User: Which surface of the AlpA family phage regulatory protein from Sphaerotilus does this antibody Fv cover, and what holds it there? The sequences are below.
Target: MVSNTHPQATATPAPAEAKPDRLIRLAEVETLTGLKKSSLYNLLRAGKFVKPVRLSSRCTAWSYAAVQAWIQARITEAEAQQ
Starting VH and VL: VH: EVQLQQSGPELVKPGASVKMSCKASGYMFLVHPMHWVKQKPGQGLEWIGYIRPLYDETKYNEKFKGKATLTSDKSSSTAYMELSSLTSEDSAVYYCARGLAFDYWGQGTLVTVSA VL: DIVMTQSPATLSVTPGDRVSLSCRASQSVGKKFHWYRQKSHESPRLLIKYATRRDSGIPSRFSGSGSGSDFTLSINSVEPEDVGVYYCQNTNSEPFTFGSGTKLEIK

Structure prediction before any mutation:
Amino acid sequence: MVSNTHPQATATPAPAEAKPDRLIRLAEVETLTGLKKSSLYNLLRAGKFVKPVRLSSRCTAWSYAAVQAWIQARITEAEAQQ
Amino acid sequence: EVQLQQSGPELVKPGASVKMSCKASGYMFLVHPMHWVKQKPGQGLEWIGYIRPLYDETKYNEKFKGKATLTSDKSSSTAYMELSSLTSEDSAVYYCARGLAFDYWGQGTLVTVSA
Amino acid sequence: DIVMTQSPATLSVTPGDRVSLSCRASQSVGKKFHWYRQKSHESPRLLIKYATRRDSGIPSRFSGSGSGSDFTLSINSVEPEDVGVYYCQNTNSEPFTFGSGTKLEIK
């Protein structure tokens, strides 16, 4: 059950934690990357994009963390070539 | 701080296999390829191959195809290398190294193959 | 495979000397070329990336030059802590080969 009205008891700071991952669909991948479906699938066929997770025969998704890592890798590679 | 922590030394018999690990911390594991490098005692450096966890892509130096197998576990940010059919020629220190310019290196895993 | 030929094999120097280490690639590698130092019983450490750019934390006495197939690592005033073996590396094409190394010693 997600709904919870209990007060949080602790003020003790925890170490910074990595955000949990989530699955995203093609529309969100397009928004995050700025690339259209055809460009993303061309990259995928060339082995240059994150492989999707097939949740069912009709349901394909991507790891949000992996797509973010892909974006950062592109930035890092561009900076290395300067 | 970026750290690559490798598994401890291995003493193994000829013909066996060994699997070693390289645990990454302090950076986004998926962003950078992980390379493996061999160094026999008192000798130079040999590139074995890499894994790009982001693409599940591996590449091997032809010399090590059939000898080395590279894998990773994204959830634990750990890269692995397995060496098969060990001989005395495989006795060496094995390093993992991160990135396009090998900017961080693990401390090395000593493998000793002895009858 | 690209052969990386380093010279000299051994370089014996006095602290304060200016030294140059050479590495020649058998084919052009552009600027996808790096220098490492390995001190005794340690992992290699990246010194110069992409032929000319010092890695973070590397003292300014280290500099790299060259592009294509001929590369030089310069140390403008050698310190005792610079003892070790220096390796060059191609990352332009696989396999990503290393040179055989130049051992830097103090007299």
């Amino acid at each position: 059950m997600v709904s919870n009205t209990h007060p949080q008891a602790t003020a003790t700071p925890a170490p910074a934690e990595a955000k949990p991952d989530r699955l995203i669909r093609l529309a969100e991948v397009e928004t995050l990357t700025g690339l259209k479906k055809s460009s993303l699938y061309n990259l995928l066929r060339a082995g240059k994009f994150v492989k999707p997770v097939r949740l069912s025969s009709r349901c394909t998704a991507w790891s949000y963390a992996a797509v973010q890592a892909w974006i950062q890798a592109r930035i890092t590679e561009a900076e290395a070539q300067q | 701080e970026v750290q690559l922590q490798q598994s401890g030394p291995e003493l193994v018999k000829p013909g066996a296999s060994v699997k070693m690990s390289c645990k990454a911390s302090g950076y986004m594991f998926l962003v950078h390829p992980m390379h493996w490098v061999k160094q026999k005692p008192g000798q130079g450096l040999e590139w074995i191959g890499y894994i790009r966890p982001l693409y599940d892509e591996t590449k091997y130096n032809e010399k090590f195809k059939g000898k080395a197998t590279l894998t990773s576990d994204k959830s634990s940010s750990t890269a692995y290398m397995e060496l098969s059919s060990l001989t005395s020629e495989d006795s060496a220190v094995y390093y993992c190294a991160r990135g396009l310019a090998f900017d961080y290196w693990g401390q090395g895993t000593l493998v000793t193959v002895s009858a | 495979d690209i052969v990386m030929t380093q010279s000299p094999a051994t370089l014996s120097v006095t602290p304060g000397d200016r030294v140059s280490l050479s590495c020649r690639a058998s084919q052009s590698v552009g600027k996808k070329f790096h220098w490492y130092r390995q001190k005794s019983h340690e992992s290699p450490r990246l010194l110069i990336k992409y032929a000319t750019r010092r890695d973070s934390g590397i003292p300014s006495r280290f500099s790299g030059s060259g592009s294509g197939s001929d590369f030089t690592l310069s140390i403008n005033s050698v310190e005792p802590e610079d003892v070790g073996v220096y390796y060059c590396q191609n990352t332009n094409s696989e396999p990503f080969t290393f040179g055989s190394g130049t051992k830097l010693e103090i007299k």

Reply: It covers a helix running from about Ala66 to Ala80, plus the nearby loop at Lys48 and Phe49. Residues marked VH or VL are the binder's, numbered sequentially along each chain; unmarked ones are the target's. Much of the helix face is small alanines, with Trp70 as a large aromatic and Glu77 as a negative charge. VH Met28, Leu30 and Val31 lie along the alanines, VH Leu54 reaches Ala66, Ala69 and Trp70, and VH Arg52 forms a salt bridge with Glu77. VH Tyr55 covers the loop, VH Leu100 meets Glu77, and VL Tyr50 meets Ala80. The structures and the binding effects discussed here are all computed; plausible as they may be, none has been measured.

User: Take VH L30Y + VL R53P first. What do the old residues do, and how does the design fare?

Reply: VH Leu30, in CDR-H1, rests against Ala66 and Ala69, while VL Arg53, in CDR-L2, only grazes Gln82. The pair of changes is expected to reduce affinity, so the starting design remains the baseline. The model settles on no reliable placement for either new side chain. Tyrosine may be too bulky for a spot lined by alanines, but the proline change could contribute equally.

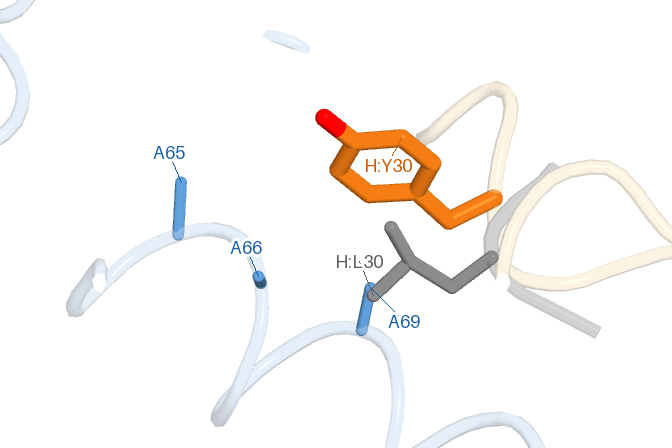
VH L30Y near Ala65, Ala66 and Ala69, with the old side chain in gray, the new one in orange and the target in blue. Dashes in these pictures mark polar contacts in a single prediction; the discussion ignores those that don't recur across predictions.

User: What about VH Y55E + VH D56R, both in CDR-H2?

Reply: VH Tyr55 lies over Lys48, Phe49 and Trp70, with hydrogen bonds to the backbone of Lys48 and to Trp70. VH Asp56 comes close to Lys51 without much contact. The predicted effect is negative, and the baseline stands. The new contacts can't be read with confidence. One likely problem is that VH Arg56 brings a positive charge towards Lys51, which is also positive.

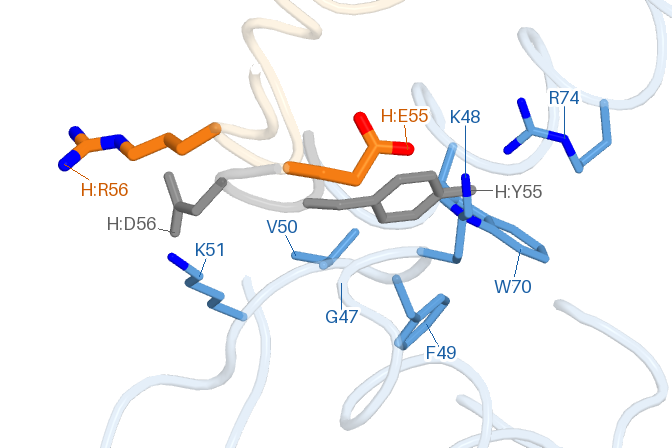
VH Y55E and VH D56R beside the loop from Gly47 to Lys51, with Trp70 and Arg74.

User: And VH Y55L + VH L100Y? That swaps an aromatic for an aliphatic in CDR-H2 and does the reverse in CDR-H3.

Reply: VH Tyr55 has the loop contacts and hydrogen bonds just described; VH Leu100 touches only Glu77. Here the modelled interface improves, and this design becomes the baseline. VH Leu55 gives up the hydrogen bonds but still covers Lys48 and Phe49, and adds Val50. VH Tyr100 spans Thr76, Glu77 and Ala80. Its larger aromatic ring plausibly covers more of the helix, though the two changes can't be credited separately.

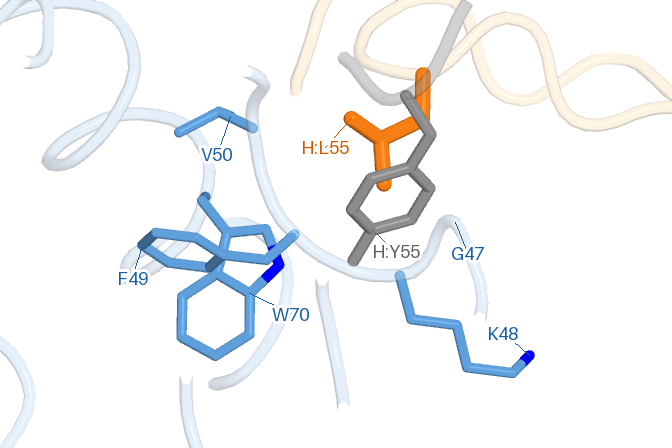
VH Y55L over Gly47, Lys48, Phe49 and Val50, near Trp70.

User: From that baseline, how does VH L54F + VH Y100P do?

Reply: VH Leu54, in CDR-H2, now sits against Val50, Ala69 and Trp70, and VH Tyr100 holds its three helix contacts. The modelled interface deteriorates badly, and the baseline is kept. Neither replacement has a dependable position. Proline can't offer tyrosine's aromatic surface, which may explain part of the loss; the share due to VH Phe54 is unknown.

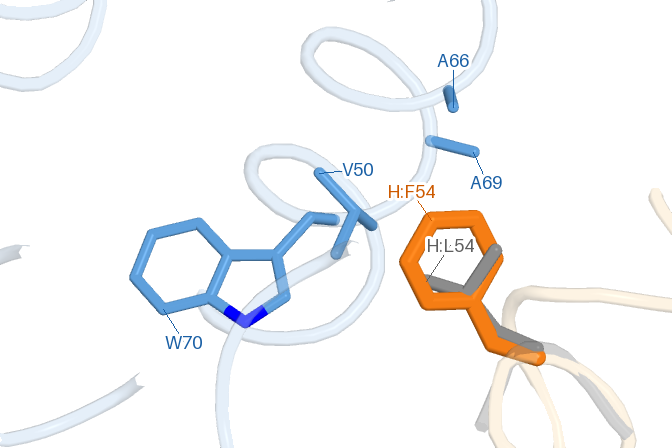
VH L54F, laid onto the earlier design's pose, near Val50, Ala66, Ala69 and Trp70.

User: Now two conservative changes, VH V31I + VH E57D. What happens?

Reply: VH Val31, in CDR-H1, touches Gln72, Ala73 and Thr76; VH Glu57, in CDR-H2, skims Gly47 and Lys48. The design is expected to reduce affinity, so the baseline holds. VH Ile31 trades Thr76 for Ala69, and VH Asp57 reaches only the edge of Gly47. The pose also shifts and VH Arg52 loses its salt bridge with Glu77, a plausible cost, whichever change triggers it.

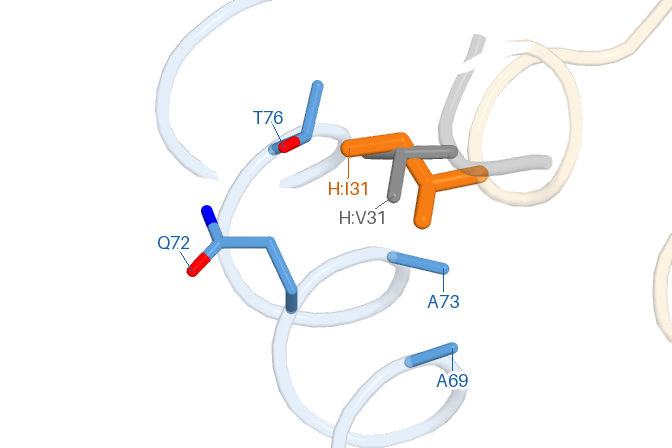
VH V31I against Ala69, Gln72, Ala73 and Thr76.

User: And a much larger residue at the same place, VH V31Y + VH Y100R?

Reply: The starting contacts are the same: VH Val31 on Gln72, Ala73 and Thr76, and VH Tyr100 on Thr76, Glu77 and Ala80. The predicted effect is strongly negative, and the baseline doesn't move. No trustworthy contacts emerge for either new residue. Tyrosine's bulk may be hard to fit where valine sat, but VH Arg100 is an equally possible culprit.

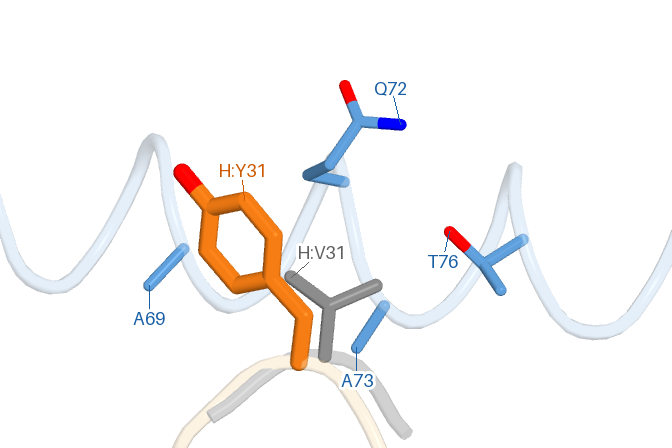
VH V31Y beside Ala69, Gln72, Ala73 and Thr76.

User: Next is a single change in the light chain, VL Y50R. What does it replace?

Reply: VL Tyr50, in CDR-L2, rests on Ala80 and hydrogen-bonds to its backbone. With arginine there, affinity is expected to be enhanced, and the design becomes the new baseline. VL Arg50 reaches Gln81 and Gln82, touching both and hydrogen-bonding to their backbones. A long, polar side chain probably suits this exposed stretch. As the only change, it earns the predicted gain by itself.

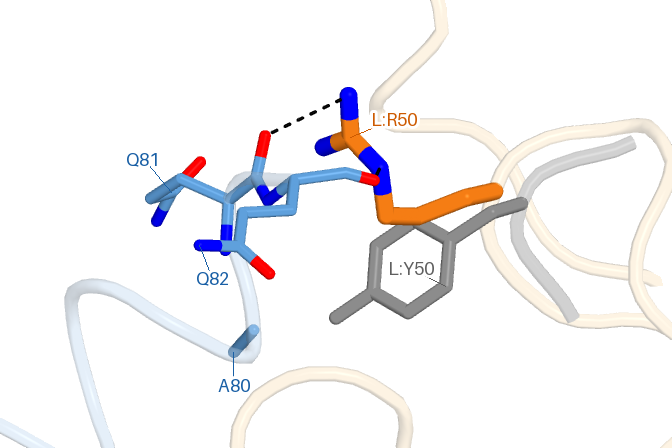
VL Y50R at Ala80, Gln81 and Gln82.

User: Does tyrosine fit VH 55 on this baseline? Consider VH L55Y + VH Y100F.

Reply: VH Leu55 covers Lys48 and Phe49, and VH Tyr100 still spans Thr76, Glu77 and Ala80. The modelled interface deteriorates sharply, so the baseline is retained. Yet VH Tyr55 gains contact with Trp70 and hydrogen bonds to Trp70 and Arg74. VH Phe100 loses Thr76. Phenylalanine lacks tyrosine's polar hydroxyl, which may matter, but the extra contacts at VH 55 clearly don't rescue the design.

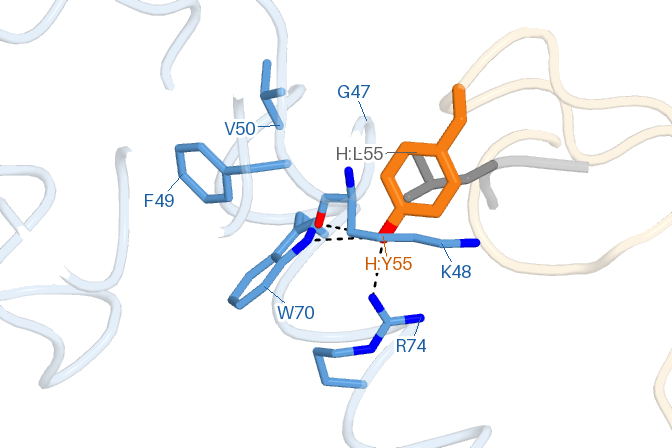
VH L55Y near Gly47, Lys48, Phe49, Val50, Trp70 and Arg74.

User: How about two changes at the edges, VH M28N + VL K32Q?

Reply: VH Met28, in CDR-H1, has only slight contact with Gln72, while VL Lys32, in CDR-L1, hydrogen-bonds to Gln81. The predicted effect is positive, and both changes carry forward into the baseline. VH Asn28 lightly touches Ala69, and VL Gln32 hydrogen-bonds to the backbone of Ala80. VH Val31 exchanges Thr76 for Ala69. Perhaps the neutral glutamine suits its spot better than lysine, but the pair can't be separated.

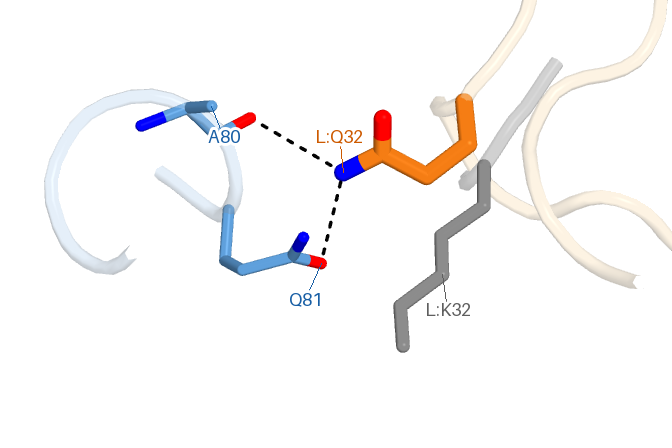
VL K32Q at Ala80 and Gln81.

User: What does VH Y27L + VH L55Y do?

Reply: VH Tyr27, in CDR-H1, has no lasting contact with the target; VH Leu55 covers Lys48 and Phe49. The design is expected to reduce affinity greatly, leaving the baseline in place. VH Leu27 makes no steady contact either. VH Tyr55 adds Trp70, and VH Glu57 gains a salt bridge with Lys48. The contacts don't explain so large a loss.

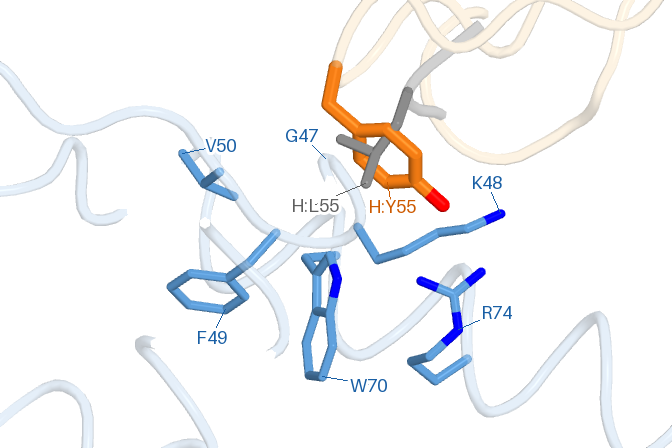
VH L55Y by Gly47, Lys48, Phe49, Val50, Trp70 and Arg74.

User: And proline at that position, in VH Y27F + VH L55P?

Reply: Again VH Tyr27 is clear of the target and VH Leu55 sits on Lys48 and Phe49. The predicted effect is negative, and the baseline is unchanged. VH Phe27 stays without steady contact, while VH Pro55 keeps Lys48 but loses Phe49. Less nonpolar cover on the loop is a reasonable explanation, though not an isolated one.

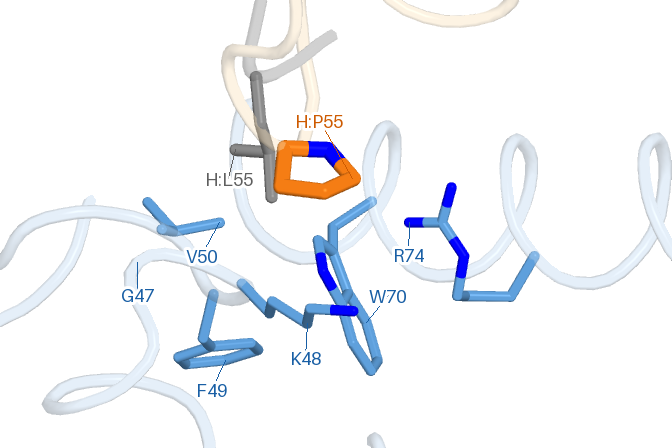
VH L55P beside Gly47, Lys48, Phe49, Val50, Trp70 and Arg74.

User: What if VH Val31 is simply trimmed, as VH V31A alone?

Reply: In this baseline VH Val31 touches Ala69 and Gln72. With alanine, the modelled interface deteriorates, and valine stays. VH Ala31 meets Gln72 and Ala73 instead. The smaller side chain probably buries less nonpolar surface, and here no second change clouds the result.

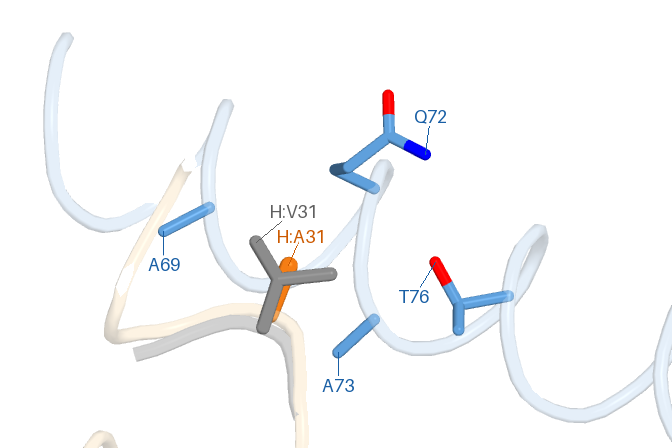
VH V31A near Ala69, Gln72, Ala73 and Thr76.

User: Consider VH H32D + VH Y100H. What is at stake?

Reply: VH His32, in CDR-H1, just brushes Thr76; VH Tyr100 rests on Thr76, Glu77 and Ala80. A large drop in affinity is expected, and the baseline remains. Surprisingly, VH Asp32 still brushes Thr76 and VH His100 touches the same three residues. The listed contacts therefore don't account for the loss.

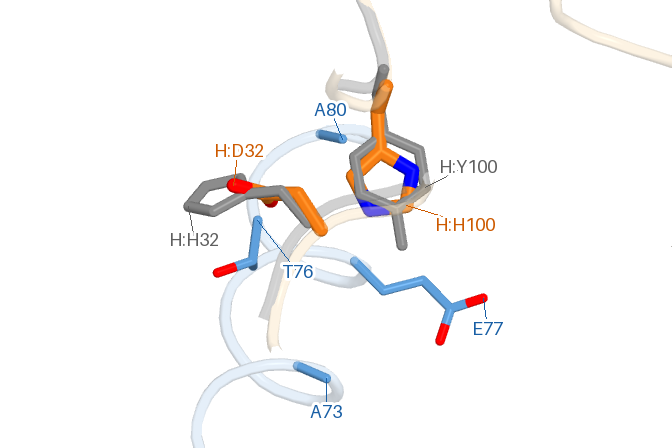
VH H32D and VH Y100H near Ala73, Thr76, Glu77 and Ala80.

User: Then glutamine in CDR-H3, with VH G26N + VH Y100Q?

Reply: VH Gly26, in CDR-H1, makes no steady contact, and VH Tyr100 has its usual three. The modelled interface deteriorates, so the baseline is not replaced. VH Asn26 picks up Pro15, but VH Gln100 keeps only Ala80. Losing the aromatic ring's broad contact is a likely factor.

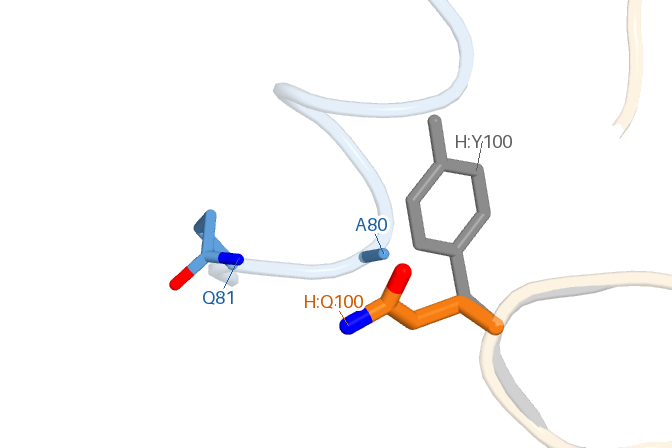
VH Y100Q at Ala80 and Gln81, with the old binder laid onto the new pose.

User: What about returning the light chain to tyrosine, in VH P53I + VL R50Y?

Reply: VH Pro53, in CDR-H2, has no steady contact. VL Arg50 touches Gln82 and hydrogen-bonds to the backbones of Ala80 and Gln82. The predicted effect is strongly negative, and the baseline stays. VH Ile53 remains out of contact, and VL Tyr50 meets only Ala80. The lost hydrogen bonds fit the result, and VL Y50R alone points the same way.

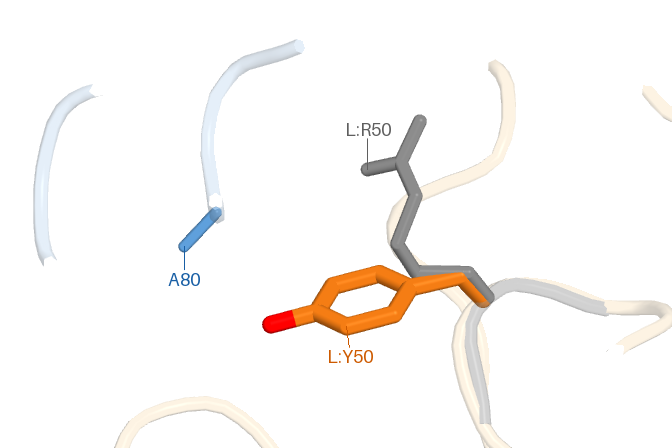
VL R50Y at Ala80, with the old binder laid onto the new pose.

User: And a nonpolar residue there, VH Y27Q + VL R50L?

Reply: VH Tyr27 has no steady contact, and VL Arg50 has the contacts just given. Affinity is expected to fall heavily, and the baseline is kept. Neither new side chain is placed reliably. Leucine's side chain can't hydrogen-bond to the backbone, which probably hurts, though VH Gln27 may add to the damage.

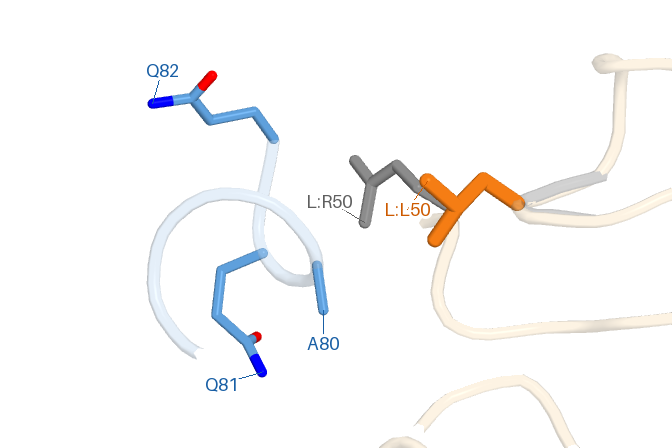
VL R50L, laid onto the earlier design's pose, near Ala80, Gln81 and Gln82.

User: Which design is best overall, then?

Reply: The baseline carrying VH M28N, VH Y55L, VH L100Y, VL K32Q and VL Y50R. It is predicted to be far better than the starting design.
Best design, VH and VL: VH: EVQLQQSGPELVKPGASVKMSCKASGYNFLVHPMHWVKQKPGQGLEWIGYIRPLLDETKYNEKFKGKATLTSDKSSSTAYMELSSLTSEDSAVYYCARGYAFDYWGQGTLVTVSA VL: DIVMTQSPATLSVTPGDRVSLSCRASQSVGKQFHWYRQKSHESPRLLIKRATRRDSGIPSRFSGSGSGSDFTLSINSVEPEDVGVYYCQNTNSEPFTFGSGTKLEIK

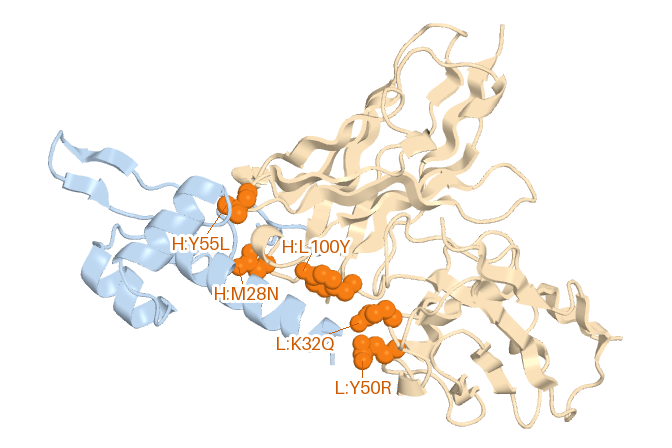
The whole complex, with the target in pale blue, the binder in pale orange and the changed side chains as orange spheres.

User: What does this target want from a binder?

Reply: The predictions favor a mid-sized nonpolar residue at VH 31, facing Ala69 and Gln72: alanine alone does worse, and isoleucine and tyrosine lose in paired changes. At VH 100 they favor tyrosine across Thr76, Glu77 and Ala80; phenylalanine, histidine, glutamine, arginine and proline all fall short, always with a partner change. Leucine looks best at VH 55 over Lys48 and Phe49, and extra hydrogen bonds from tyrosine there don't help, again only in combinations. VL 50 wants arginine, whose side chain can hydrogen-bond to the backbone near the helix's end; this is the best-supported gain. Leucines at VH 30 and VH 54 suit the alanines and Trp70, and VH Arg52 is worth keeping for its salt bridge with Glu77, despite nearby Arg74. VL Gln32 and VH Asn28 are favored only as a pair. Avoid bulk against the alanines, and don't judge a design by its number of contacts.